Shaping a minibinder for a worm TFIIS domain

The target was the central domain of a putative transcription elongation factor S-II (TFIIS) from Caenorhabditis elegans. Its binding site was a mostly helical surface with a short strand alongside, and the binder was a 71-residue miniprotein.

Target sequence: TRLKSAQLLLSALRFGDMPQGTLDPEELAVQIEEKLYSVHRDTNKSYSAAVRSRIFNLRDKKNLALRENVLTGVVRAEKFATMTSEEMASAEIREMRDKFTKEAILEHQMSVQQGT

Starting binder sequence: SEAEAAANDPDYRLLQMEMPTSEAEDLLRLLRENNGIPPGEPLQFDGFVMAPPEKLPDGRTRLRAYQKKDQ

Predicted structure:
């Protein structure tokens, strides 16, 4: 389970071109996995979700900077392992989340006030 | 279910929005992938609990999310 997680993280780090100044991706994958295990304390559902989330975001073609920053050490492995999904998300995903929360809250608050 | 519990919890606010069904499906897929939550599992992240989507007769889908209030 943990070995497979590290292998998948490594594959995601190697998804595209390797920029100049790249750290050792095998070491990065291990460091990321070790921190994820430490934070989640087990290979439970939250651990698995966090691993899958990192794999997705490293492979996200609309957020190539994230993968490059991790590979070059601009974002350290232990920081990457603790980033929230919002922090990792592309600007597109972030904008969609913001639109939903802003418009949905306003619509609901107006409806509740009128219904009271 | 987690959405039903959140619906009855005063620490959660309801967020509701309607959008074209294809748009809703894309948003849910991206949210699941971004948070690593496979299809069929409850979509919960960053204090949000998503209710199952509701397809409307006019080709739109109603999305409901319960967001835990700050604090």
């Amino acid at each position: 389970t943990r070995l497979k997680s590290a292998q998948l993280l490594l594959s995601a780090l190697r998804f595209g071109d390797m920029p100049q100044g790249t750290l050792d991706p095998e070491e990065l994958a291990v460091q990321i996995e070790e921190k994820l295990y430490s934070v989640h304390r087990d290979t439970n559902k939250s651990y698995s979700a966090a691993v899958r989330s990192r794999i997705f975001n490293l492979r996200d073609k609309k957020n190539l900077a994230l993968r490059e920053n991790v590979l070059t050490g601009v974002v350290r492995a232990e920081k990457f392992a603790t980033m929230t999904s919002e922090e990792m998300a592309s600007a597109e995903i972030r904008e969609m989340r913001d639109k939903f929360t802003k418009e949905a809250i306003l619509e609901h608050q107006m409806s509740v006030q009128q219904g009271t | 279910s987690e959405a039903e519990a959140a619906a009855n919890d005063p620490d959660y606010r309801l967020l509701q929005m309607e959008m074209p069904t294809s748009e809703a499906e894309d948003l849910l897929r991206l949210l699941r992938e971004n948070n690593g939550i496979p299809p069929g599992e409850p979509l919960q992240f960053d204090g949000f609990v998503m209710a199952p989507p509701e397809k409307l007769p006019d080709g739109r889908t109603r999305l409901r999310a319960y967001q835990k209030k700050d604090q």

Every structure and outcome here was computed, and none was confirmed by experiment.

At the start, the binder's second helix laid Leu27 and Leu30 against target Met96, while Asn34, near its end, hydrogen bonded to target Ser53, Asn57 and Ser85. Several side chains from the binder's strands gathered around target Phe100.

The first design changed leucine 27 to valine, glutamate 33 to leucine, asparagine 34 to valine and glycine 36 to isoleucine. It was predicted to bind more loosely than the start. These positions, in the second helix and the following loop, had touched target Met96, Phe56 and Arg52 and supplied the Asn34 hydrogen bonds. Valine's side chain cannot make such bonds, but the binder could no longer be placed reliably, and no single swap could be blamed.

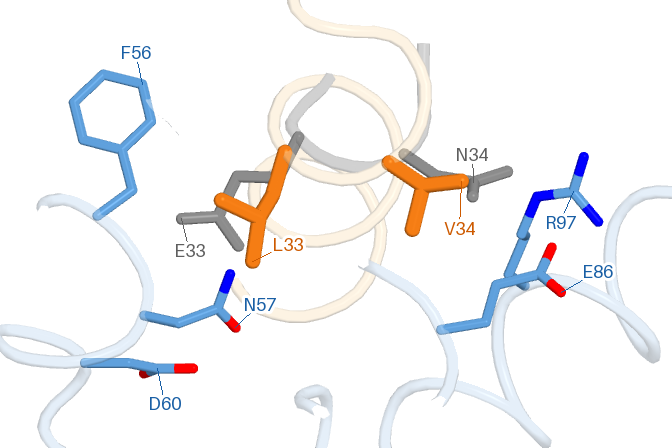
Asparagine 34 to valine and glutamate 33 to leucine near target Phe56, Asn57 and Arg97, with the old binder laid onto the new pose, old side chains gray, new ones orange and target residues blue. Dashes in these pictures mark polar contacts in a single prediction; the description keeps to bonds found in a majority of the models.

Next came leucine 15 to valine, in the first strand. The short version: better predicted binding. Leucine had rested on target Phe100 and Ile105, whereas valine met Glu103 and Ala104, and binder Asn34 gained a hydrogen bond to target Arg97. Valine favors strands and may have let this one settle differently. This became the best design so far.

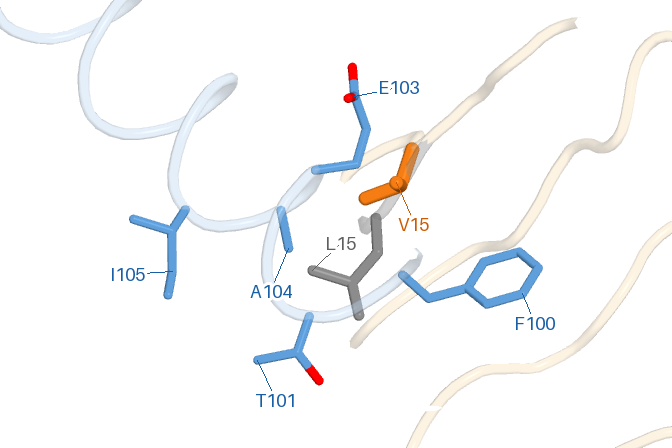
Leucine 15 to valine, with target Phe100, Glu103, Ala104 and Ile105.

After phenylalanine 48 to tryptophan, in the second strand, the binder was expected to hold on more loosely than the best design so far. Phenylalanine had touched target Phe100 and Ala104. The larger ring may have fitted poorly among these neighbors, though there was no dependable pose in which to check.

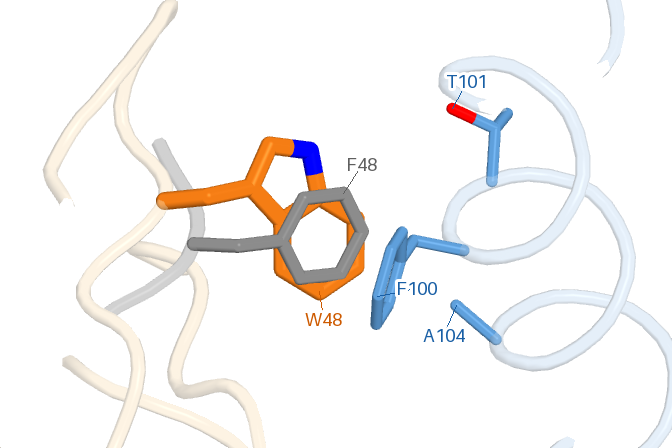
Phenylalanine 48 to tryptophan, with target Phe100, Thr101 and Ala104.

Another design combined methionine 17 to alanine, leucine 30 to serine, glutamate 33 to glycine and asparagine 35 to histidine. Its predicted binding was on par with the best design so far. In the first strand, Ala17 kept target Phe100 but let go of Lys99 and Glu103. In the helix, Ser30 traded target Phe56 and Met96 for Ile93, Gly33 only grazed the surface, and His35 leaned on target Ser85 while hydrogen bonding to Arg97. Gains and losses may have canceled, and the design was set aside.

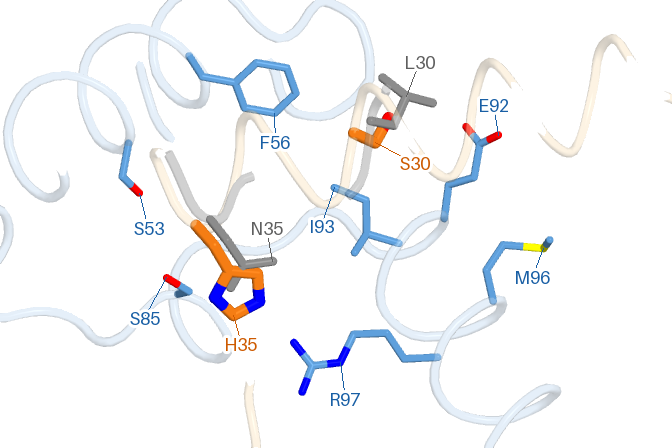
Asparagine 35 to histidine and leucine 30 to serine, with target Ser85, Ile93, Met96 and Arg97.

Glutamate 33 to histidine, asparagine 34 to methionine, aspartate 46 to glutamine and phenylalanine 48 to tryptophan went in together. In short, predicted binding was far worse. The swaps removed Asn34's hydrogen-bonding amide and the loop charge that had paired Asp46 with target Arg97, and they repeated a tryptophan that had already fared poorly. Any of these could have contributed, and the new contacts were too uncertain to read.

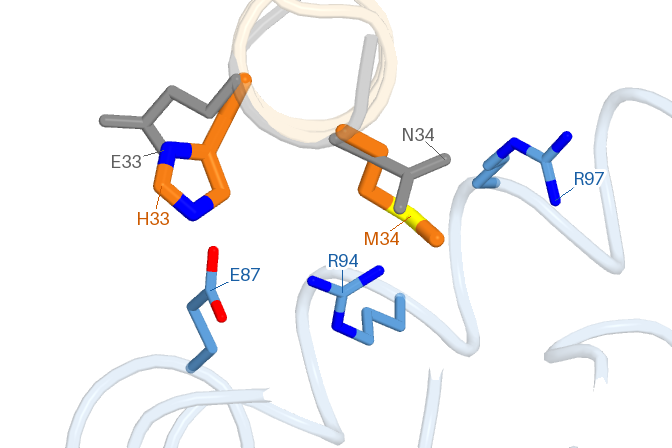
Asparagine 34 to methionine and glutamate 33 to histidine near target Glu87, Arg94 and Arg97, with the old binder laid onto the new pose.

After glutamine 16 to valine, methionine 17 to alanine, glutamate 33 to glycine and asparagine 35 to histidine, the modelled binder held on more tightly than the best design so far. Gln16 had hardly reached target Glu103, whereas Val16 sat against Glu107 in the target's strand. Ala17 touched target Phe100 and Glu103, Gly33 largely gave up Phe56, and His35 rested on Ser85. Unlike the earlier tie, this design had Val16 and retained Leu30, which now met target Glu92 and Ile93. Either difference could explain the gain, and all four swaps were carried forward.

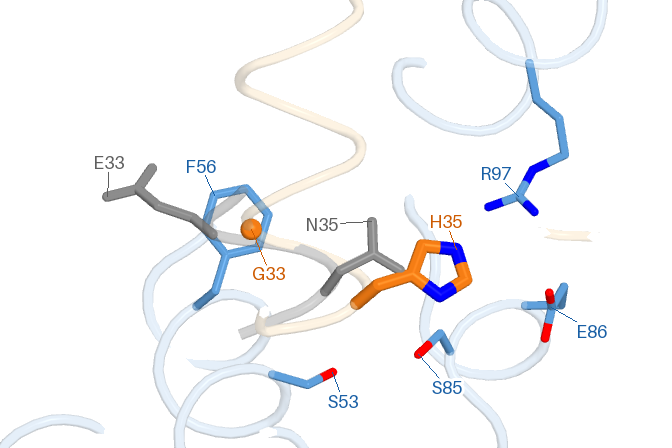
Asparagine 35 to histidine and glutamate 33 to glycine, with target Ser53, Phe56, Ser85 and Arg97.

The next design changed valine 15 to arginine, leucine 30 to serine, phenylalanine 48 to tryptophan and glutamine 67 to glutamate. It was computed to be a looser binder than the best design so far. Arg15 and Trp48 both reached target Phe100, Ser30 hydrogen bonded to Glu92 but left Ile93, and position 67, in the fourth strand, made no lasting contact before or after. Meanwhile, binder Asn34 lost hydrogen bonds to target Asn57 and the Ser85 backbone, which may have outweighed the new contacts.

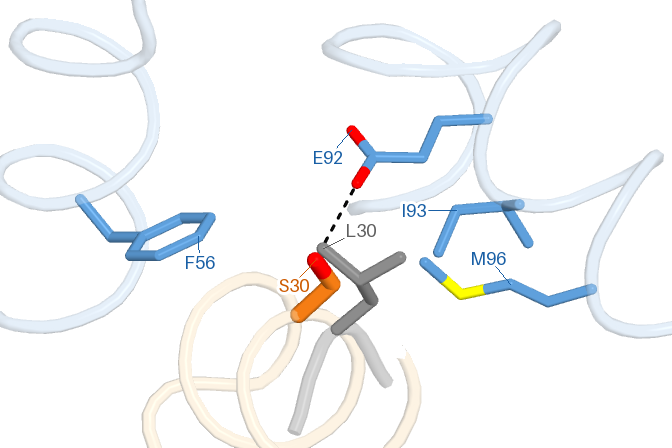
Leucine 30 to serine, with target Phe56, Glu92, Ile93 and Met96.

Then came valine 16 to methionine, glycine 33 to glutamate, asparagine 34 to lysine and histidine 35 to asparagine. The prediction, in brief, was far worse binding. No trustworthy pose emerged. The swaps at 33 and 35 restored starting residues, so suspicion fell more on losing Val16's contact with target Glu107 and on Lys34, which put a long, positive side chain where asparagine had bonded to the similarly positive target Arg97.

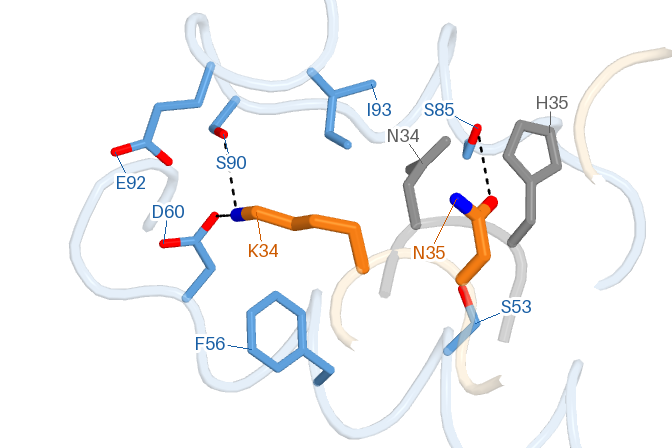
Asparagine 34 to lysine and histidine 35 to asparagine, with target Ser53, Phe56, Ser85 and Ile93.

With valine 15 to arginine, aspartate 26 to glutamine, phenylalanine 48 to tryptophan and methionine 50 to phenylalanine, the binder was predicted to grip more tightly than the best design so far. In the helix, Asp26 had only brushed target Met96, while the longer, neutral Gln26 lay against it and hydrogen bonded to the acidic Glu92. Arg15 kept target Ala104, and Trp48 and Phe50 offered aromatic rings to Phe100 from the second strand. Arg15 and Trp48 had also appeared in a losing design, so Gln26 or Phe50 may have mattered, though neither was tested alone. All four swaps were kept.

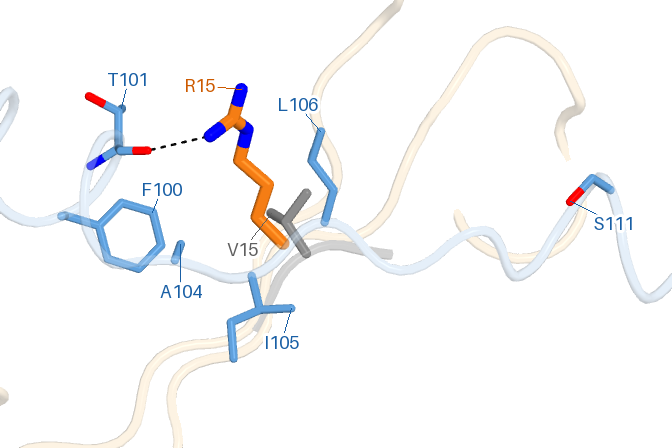
Valine 15 to arginine, with target Phe100, Ala104, Ile105 and Leu106.

Asparagine 34 to glutamine was tried alone. The binder was predicted to be far looser than the best design so far. Glutamine kept the backbone hydrogen bonds to target Ser53 and Ser85 and reached Phe56 and Arg97, but lost the bond to Asn57. The salt bridge from binder Glu23 to target Lys99 also went, as did the bond from Gln26 to target Glu92. The same amide on a longer arm seemed to fit this spot poorly, perhaps shifting the helix.

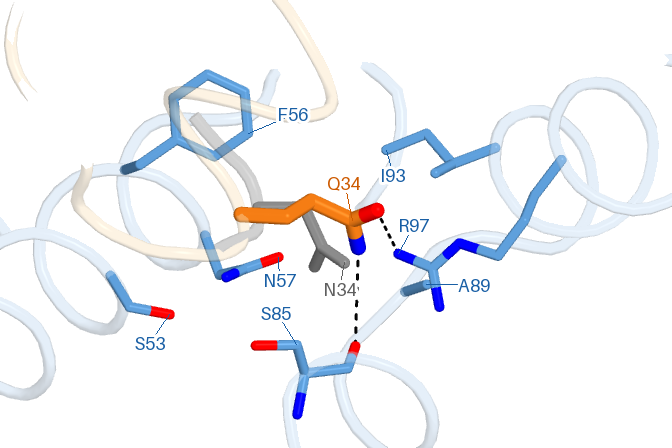
Asparagine 34 to glutamine, with target Ser53, Phe56, Asn57, Ser85 and Arg97.

The short version for histidine 35 to aspartate: far worse predicted binding. Aspartate retained the hydrogen bond to target Ser85 and added a salt bridge to Arg97, but no longer nestled against Ser85. Binder Gln26 also lost target Glu92 and Met96. The new charge pair apparently did not make up for those losses.

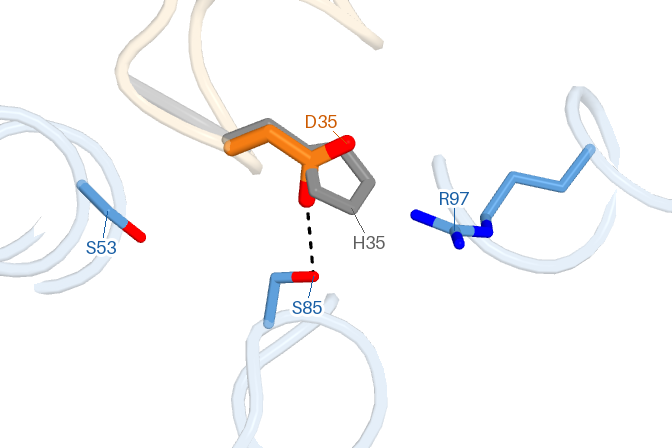
Histidine 35 to aspartate, with target Ser53, Ser85 and Arg97.

After histidine 35 to threonine, the binder was expected to hold the target more loosely than the best design so far. Threonine still touched target Ser85 but made no hydrogen bond to it, and binder Glu23 and Gln26 lost their polar links to target Lys99 and Glu92. Histidine may have suited this design because it could both rest against Ser85 and bond to it.

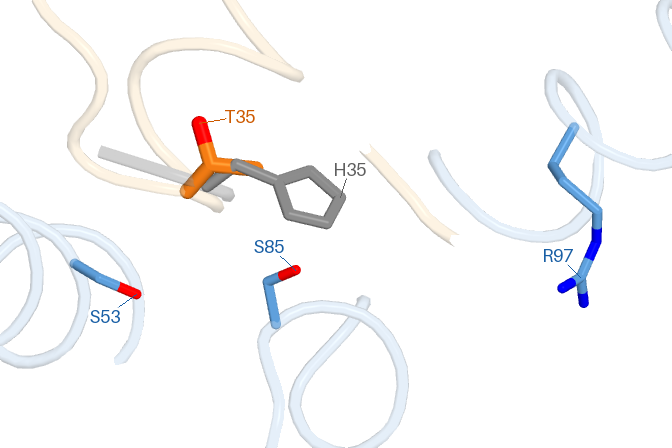
Histidine 35 to threonine, with target Ser53, Ser85 and Arg97.

In the first strand, leucine 14 to valine gave a binder computed to be looser than the best design so far. The backbone hydrogen bond with target Glu107 survived, but the shorter side chain met His108 instead of Glu107. Despite new backbone bonds near the binder's N terminus, Ala17, Gln26 and Leu27 lost their respective contacts with target Ala104, Met96 and Phe100, suggesting a poorer fit at the center.

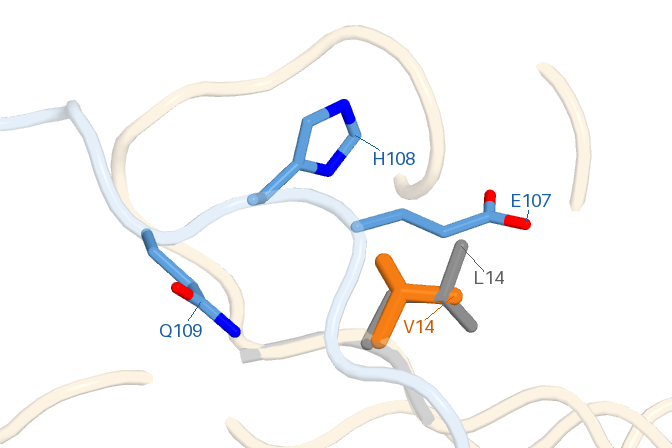
Leucine 14 to valine, with target Glu107, His108 and Gln109.

Another design changed leucine 14 to arginine, leucine 27 to tryptophan, leucine 31 to glutamate and glycine 36 to glutamine. Put briefly, modelled binding was far worse. Leu14 had touched target Glu107, Leu27 had covered Met96 and Phe100, Leu31 had skimmed Arg97, and the Gly36 backbone had bonded to Arg52. Added bulk and charge may have upset the interface or the binder's fold, but without a reliable pose the cause stayed open.

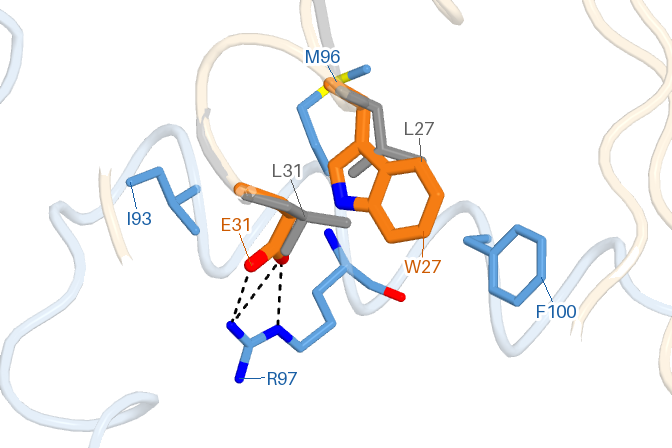
Leucine 27 to tryptophan and leucine 31 to glutamate near target Ile93, Met96, Arg97 and Phe100, with the old binder laid onto the new pose.

The best design overall was the one that introduced Gln26 and Phe50. It also differed from the start at Arg15, Val16, Ala17, Gly33, His35 and Trp48. Its predicted binding was far better than the starting binder's, with moderate confidence in the modelled interface.

Final binder sequence: SEAEAAANDPDYRLRVAEMPTSEAEQLLRLLRGNHGIPPGEPLQFDGWVFAPPEKLPDGRTRLRAYQKKDQ

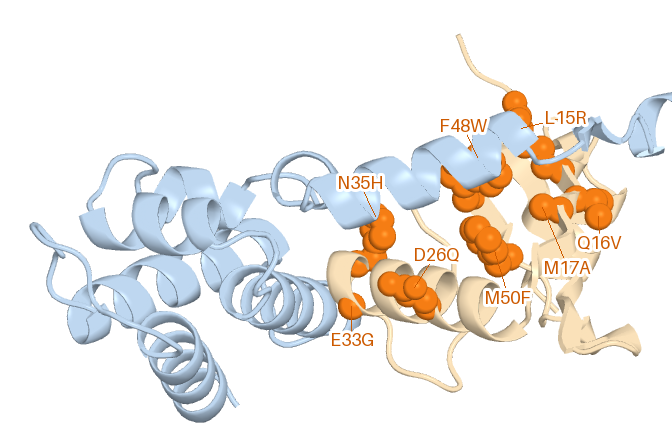
The whole final complex, with the target pale blue, the binder pale orange and side chains that differ from the start as orange spheres.

For this target, the predictions favored a closely fitted polar anchor at the end of the binder's second helix: asparagine at 34 for target Ser53, Asn57 and Ser85, and histidine at 35 for Ser85. Single swaps supported both choices. Just beyond, the Gly36 backbone bonded to target Arg52. Along the helix, the favored design set leucines at 27 and 30 against target Met96, Phe100 and Ile93, with Glu23 and Gln26 as polar partners for target Lys99 and Glu92.

The predictions also favored surrounding target Phe100 with nonpolar side chains, aromatic at binder positions 48 and 50 and aliphatic at 17, 63 and 65. Beside these, binder Leu14 and Val16 paired backbone to backbone with target Glu107 and Ile105, while position 15 accommodated valine or arginine. They disfavored replacing Asn34, even with glutamine, putting aspartate or threonine at 35, and shortening Leu14 to valine. Designs that altered Leu27 and Gly36 also fared poorly, though always amid other swaps, and tryptophan at 48 was favored only as part of one combination.